The target is a putative toxin-antitoxin system toxin component of the PIN family, from Bacteroidota.

Target sequence: MKNKFFVFDTNTLISASIAYTSNPKKAVDKARRVGKLLFSNETLNELSLVLMRRKFDKYISLEDRLVYLQRVEKEATIRVTTSNFTDCRDVKDNIFLNLAFDWNAECIISGDTDLLILNPFKEIPIITPTQFLEQYS

Starting binder: SRKETIRQYADFVERRIEKMSAAEARAEILELAGLLPPSPGRAEIRRRAEALDEEVPDYGELKRLIRMVKALL

A model of the two together, with the target as the first chain:
Amino acid sequence: MKNKFFVFDTNTLISASIAYTSNPKKAVDKARRVGKLLFSNETLNELSLVLMRRKFDKYISLEDRLVYLQRVEKEATIRVTTSNFTDCRDVKDNIFLNLAFDWNAECIISGDTDLLILNPFKEIPIITPTQFLEQYS
Amino acid sequence: SRKETIRQYADFVERRIEKMSAAEARAEILELAGLLPPSPGRAEIRRRAEALDEEVPDYGELKRLIRMVKALL
Repeated sequence: MKNKFFVFDTNTLISASIAYTSNPKKAVDKARRVGKLLFSNETLNELSLVLMRRKFDKYISLEDRLVYLQRVEKEATIRVTTSNFTDCRDVKDNIFLNLAFDWNAECIISGDTDLLILNPFKEIPIITPTQFLEQYS
Repeated sequence: SRKETIRQYADFVERRIEKMSAAEARAEILELAGLLPPSPGRAEIRRRAEALDEEVPDYGELKRLIRMVKALL
């Protein structure tokens, strides 16, 4: 059984939903091939709230965004977290650290400088989609 | 089938409502209502959602607001 868990930040998942041939999309697809996408209730709730905002209407239809969200919900590995890290400048981003640490994620994949600057976090790599694709993991 | 899409999103929110904090649930109801055309019913849903406590969830009220959204479809 594969036990590799990958944590993606919200913006990377949204970018993957918009751009079919982007590095975020390729990274998500690769992570699904080699392991499992890891979510908590907090990270799934954030994806839902952000993705369904009207500002994305010009990039991807409401219907396609809902299909994407439903697919994520169906295929995601959802775990309960107990850690309460405060390392991130943006308090909302700590949910990704809590999740990755509590469940021994292989890495956190993000383009957010505020997360990337913490690399490595307790031996967990925090890397960009491009870096993830280059590492053949 | 915009109405059907909004209904499916309402169903998604309802399925997850007890997995959300009070603040998260309030925000989701407001986003969901924002998808409806302007109406007195939408205005009422927004007003009641804006009155929700952001620390202590009222799941009965939250579910009633979701049902009101569906009824306006």

Every structure and binding outcome here is predicted, not measured.

## Arg16 and Glu28

True or false: the binder mutations Arg16Gln+Glu28Thr strengthen predicted binding. False; it is essentially unchanged, so the starting design remains the incumbent, our best so far. Gln16 keeps arginine's hydrogen bonds to target Asn41 and Asn45 but loses contact with Leu44. Thr28 gives up hydrogen bonds to target Ser48 and the Leu49 backbone. Binder Glu24 also loses its bond to target Asn45, though new contacts from binder Gln8 may compensate.

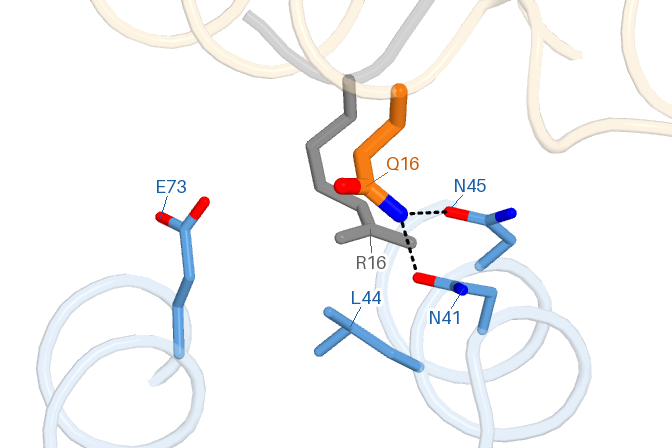
Arg16Gln (old side chain gray, new orange) beside target Asn41, Leu44, Asn45 and Glu73 (blue). These views use one predicted model apiece and draw its polar contacts as dashes; the text counts only contacts that most of the models share.

## Ala27 and Glu31

Would Ala27Met+Glu31Ala be a gain or a loss for predicted binding? A gain, and this mutant becomes the incumbent. On the second helix, Met27 rests against target Leu49, as alanine did. Glu31 only grazed target Leu49, Met52 and Arg53, and Ala31 makes no steady contact. Removing a charge beside hydrophobic residues may help, but neither mutation is tested alone.

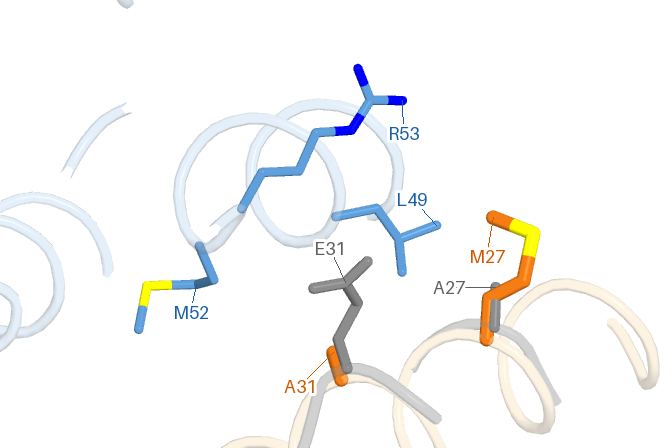
Ala27Met+Glu31Ala near target Leu49, Met52 and Arg53.

## Thr5

How does Thr5Lys compare with the incumbent in predicted affinity? It falls far short, with no reliable binding pose. Thr5, on the first helix, nestles against target Leu62, Glu63 and Leu66. A long, charged lysine probably fits poorly beside those leucines.

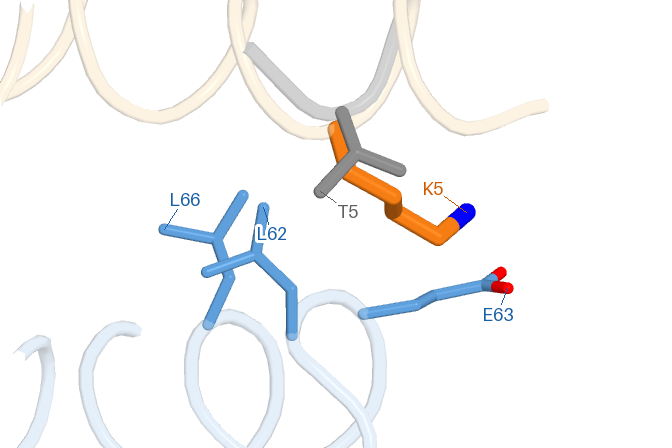
Thr5Lys overlaid on the earlier pose, with target Leu62, Glu63 and Leu66.

## Lys19 and Glu24

True or false: Lys19Ser+Glu24Trp improves modelled binding. False; it gets much weaker, and the binder cannot be placed confidently. Lys19, in the loop, lay against target Asn41, while its backbone and Glu24 both hydrogen-bonded to target Asn45. Either mutation could disturb this polar patch.

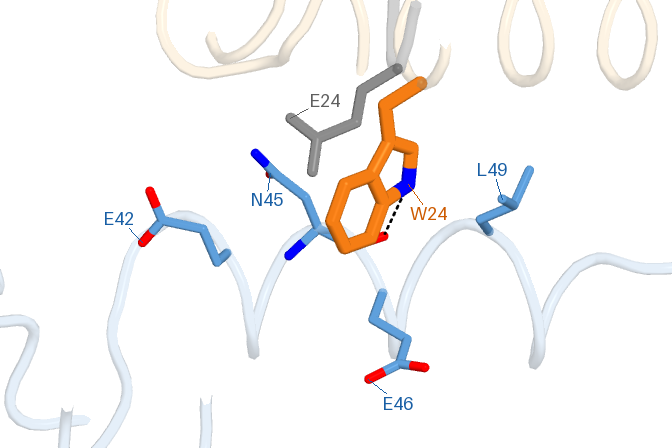
Glu24Trp near target Glu42, Asn45, Glu46 and Leu49.

## Phe12 and Arg16

Is Phe12Tyr+Arg16Tyr a predicted gain or loss? A large loss, leaving no dependable pose. Phe12 sat against target Ser48, Leu69 and Glu73, where an added hydroxyl may not fit. A rigid ring at 16 may also fail to reproduce arginine's bonds to the target asparagines.

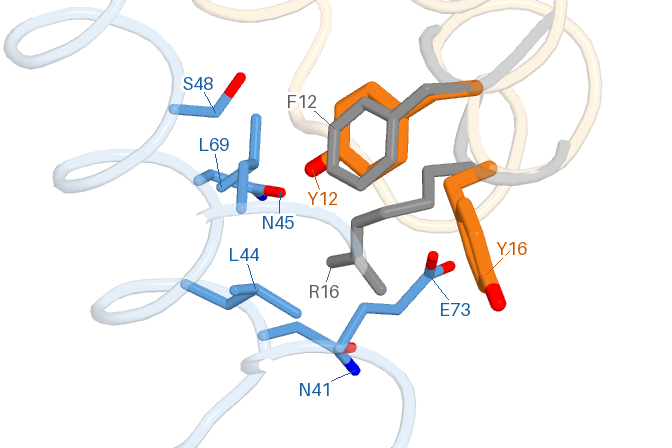
Phe12Tyr+Arg16Tyr overlaid on the earlier pose, with target Asn41, Leu44, Asn45, Ser48, Leu69 and Glu73.

## Met20 and Glu24

Where does Met20Asp+Glu24Met stand against the incumbent in computed affinity? Far below it. Asp20 gains a hydrogen bond to target Asn45, which methionine only brushed, but Met24 leaves Asn45 for target Leu49. Supplying that bond from the loop apparently cannot rescue the pair.

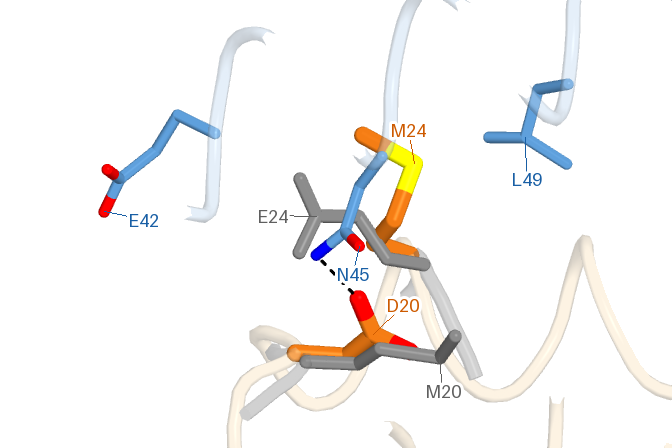
Met20Asp+Glu24Met near target Glu42, Asn45 and Leu49.

## Glu24

True or false: Glu24Leu tightens predicted binding. False; it weakens sharply. Leucine still touches target Asn45 but cannot hydrogen-bond to it. This position seems to want glutamate's polarity and reach, although the bond alone may not explain that, since the first mutant lost it without penalty.

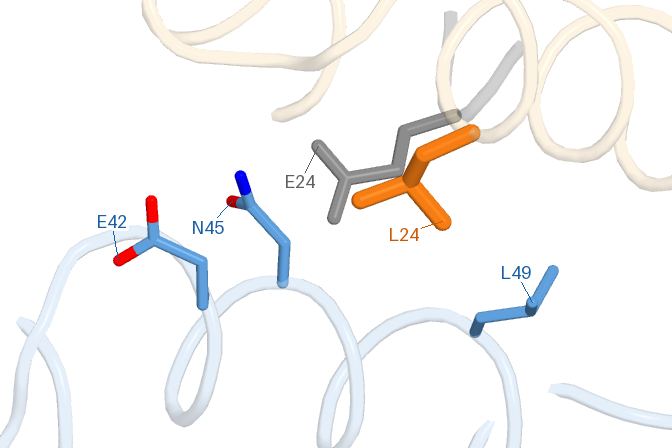
Glu24Leu near target Glu42, Asn45 and Leu49.

## Arg16, Glu28 and Gly34

Would Arg16Asn+Glu28Ser+Gly34Trp help or hurt modelled binding? It hurts badly, and no convincing pose emerges. The shorter side chains may fall short of target Asn41, Asn45 and Ser48, while tryptophan adds bulk where the Gly34 backbone bonded to target Arg54. We cannot separate these effects.

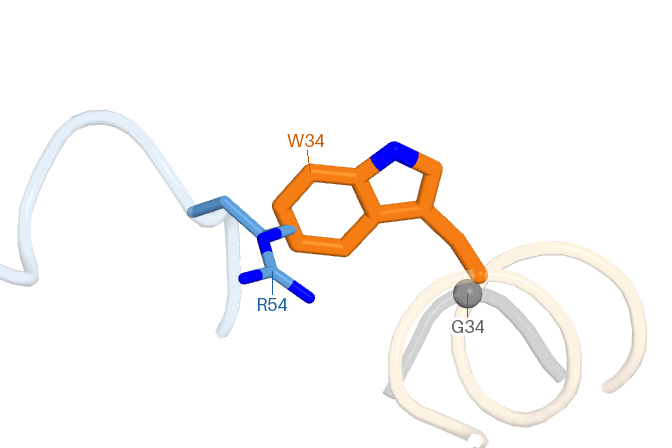
Gly34Trp overlaid on the earlier pose, with target Arg54.

## Tyr9 and Arg16

How does the predicted affinity of Tyr9His+Arg16Tyr compare with the incumbent's? It is far lower, and the pose is uncertain. Tyr9 lay against target Met52 and Leu66, a greasy surface that smaller, more polar histidine may cover poorly. Arg16Tyr could again be responsible.

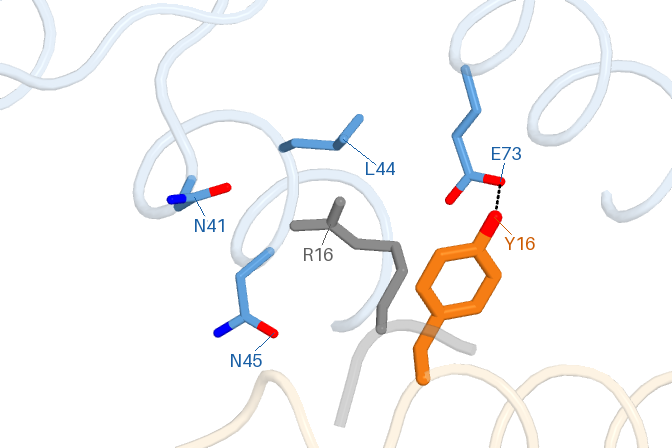
Arg16Tyr near target Asn41, Leu44, Asn45 and Glu73.

## Glu28

True or false: Glu28Gln strengthens predicted binding. True, and we have a new incumbent. Glutamate hydrogen-bonded to target Ser48; glutamine bonds to the Asn45 backbone and stays against Leu49. Its neutral amide can donate to a backbone carbonyl, which may explain the gain. Binder Tyr9 also picks up target Leu62 and Leu69, and binder Met20 settles against target Asn45.

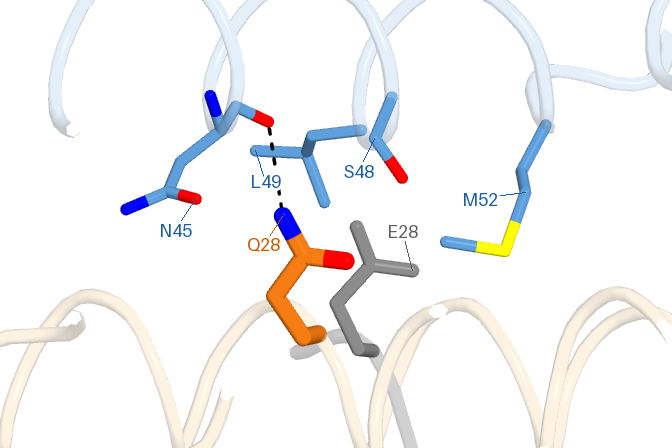
Glu28Gln near target Asn45, Ser48, Leu49 and Met52.

## Phe12 and Gln28

Is Phe12Leu+Gln28Glu a gain or a loss for computed binding? A heavy loss. Of phenylalanine's partners, target Ser48, Leu69 and Glu73, leucine keeps only Leu69. Restoring Glu28 also undoes the previous step, and the added Tyr9 and Met20 contacts vanish. Both mutations probably contribute.

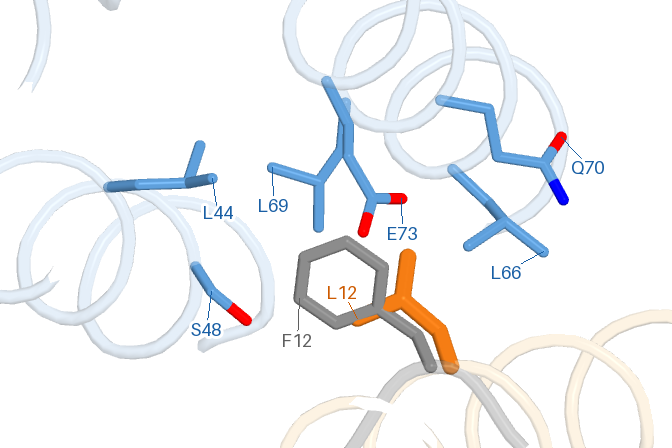
Phe12Leu among target Leu44, Ser48, Leu66, Leu69, Gln70 and Glu73.

## Arg16 and Leu35

How does Arg16Val+Leu35Met fare against the incumbent in predicted affinity? Much worse. Val16 loses target Asn41, Leu44 and Asn45 and merely skims Glu73. Met35 keeps target Met52 but drops Leu62, so both ends of the interface give something up.

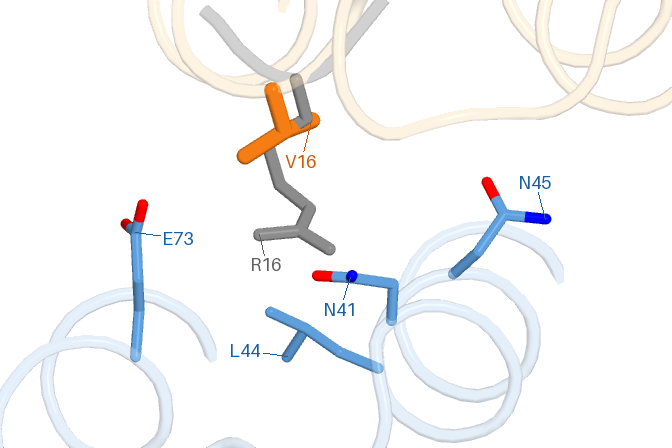
Arg16Val near target Asn41, Leu44, Asn45 and Glu73.

## Arg16

True or false: Arg16Ile improves predicted binding. False; it drops steeply. Isoleucine cannot bond to target Asn41 or Asn45, and binder Lys19 loses its backbone bond to Asn45 too. Glutamine was tolerated here while shorter asparagine appeared in a losing mutant, suggesting a need for a long, flexible hydrogen-bond donor.

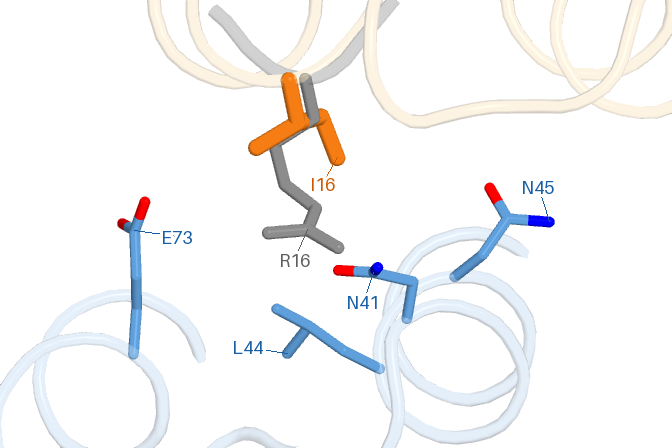
Arg16Ile near target Asn41, Leu44, Asn45 and Glu73.

## Arg15, Met27 and Pro37

Would Arg15Ala+Met27Ala+Pro37Glu be a predicted gain or loss? A gain, making this mutant the incumbent. Ala15 surrenders the salt bridge to target Glu73, and binder Arg16 takes it up. Binder Tyr9 gains a hydrogen bond to the target's Ser48 backbone, while binder Phe12 trades Ser48 for target Gln70. Ala27 still meets target Leu49, so methionine seems dispensable, and loop position 37 has no steady contact before or after. No single mutation can claim the credit.

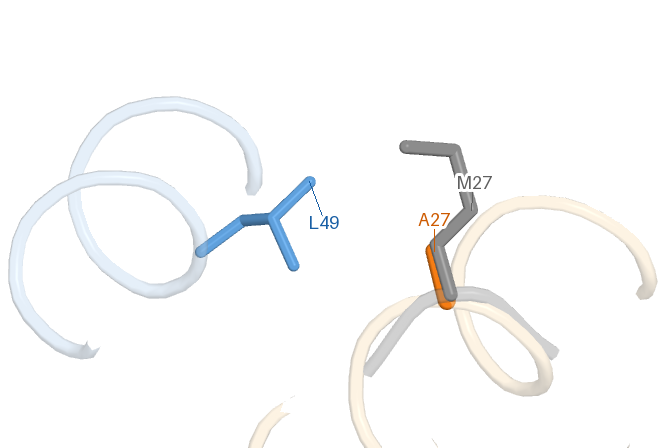
Met27Ala beside target Leu49.

## Arg2 and Gly34

How does Arg2Tyr+Gly34Arg compare with the incumbent in modelled affinity? It falls well short. Tyr2 replaces a like-charge encounter with a hydrogen bond to target Arg54, and touches Leu62. But Arg34 loses glycine's backbone bond to Arg54 and brings a positive charge near it. Binder Tyr9 also loses target Ser48, Leu62 and Leu66. These losses may outweigh the new contacts.

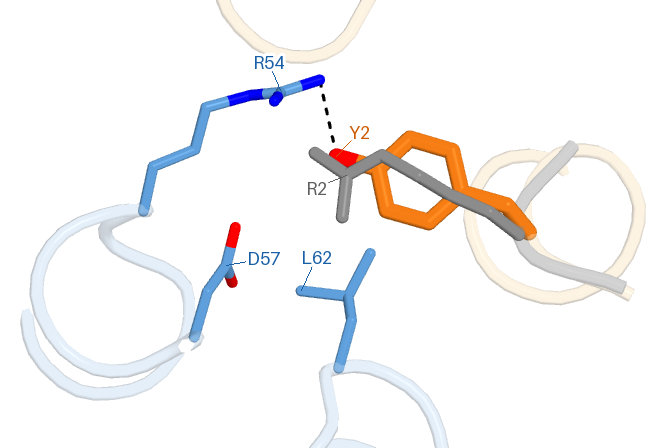
Arg2Tyr near target Arg54, Asp57 and Leu62.

## Gln8, Met20 and Glu24

True or false: Gln8Trp+Met20Gly+Glu24Asp strengthens predicted binding. False; it becomes far weaker. Where glutamine grazed target Leu66, Trp8 covers Leu69, Gln70 and Glu73 and hydrogen-bonds to the last. Yet Gly20 and the shorter Asp24 both let go of target Asn45, with Asp24 resting on Leu49 instead. The binder shifts, and its Thr5 loses target Leu62 and Glu63. The new patch apparently cannot offset these losses.

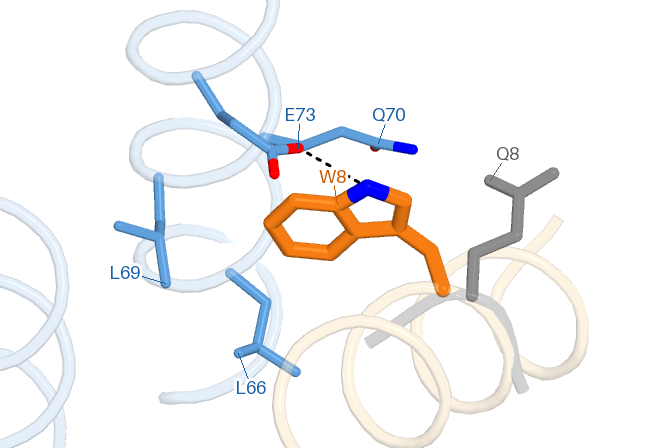
Gln8Trp, with the old binder overlaid on the new pose, near target Leu66, Leu69, Gln70 and Glu73.

## What the target asks for

The best design carries Arg15Ala+Glu28Gln+Glu31Ala+Pro37Glu relative to the start. It is predicted to bind far better, with a confidently modelled interface.

Final binder: SRKETIRQYADFVEARIEKMSAAEARAQILALAGLLEPSPGRAEIRRRAEALDEEVPDYGELKRLIRMVKALL

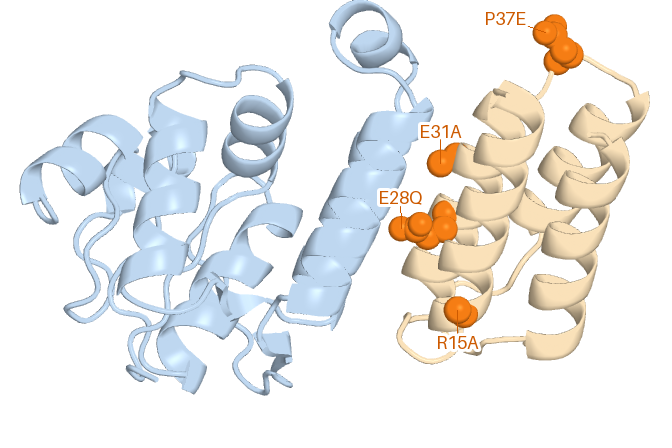
The final complex, with the target pale blue, the binder pale orange and side chains that differ from the start as orange spheres.

The predictions favor a polar network around target Asn41 and Asn45. It draws on a long donor at binder position 16, with arginine also reaching target Glu73, along with the Lys19 backbone, glutamate at 24 and neutral glutamine at 28. Single mutants give the clearest support for positions 16, 24 and 28.

They also favor close coverage of target Leu49, Met52, Leu62, Leu66 and Leu69. The binder supplies it through compact Thr5, aromatic Tyr9 and Phe12, small Ala27 and Ala31, and Leu32 and Leu35. Glycine at 34 appears to suit the backbone bond to target Arg54.

The models disfavor lysine at 5 and hydrophobic replacements at 16 or 24. Bulk at 34, smaller side chains at 9 or 12, and aspartate at 24 also look risky, although each is seen only alongside other mutations.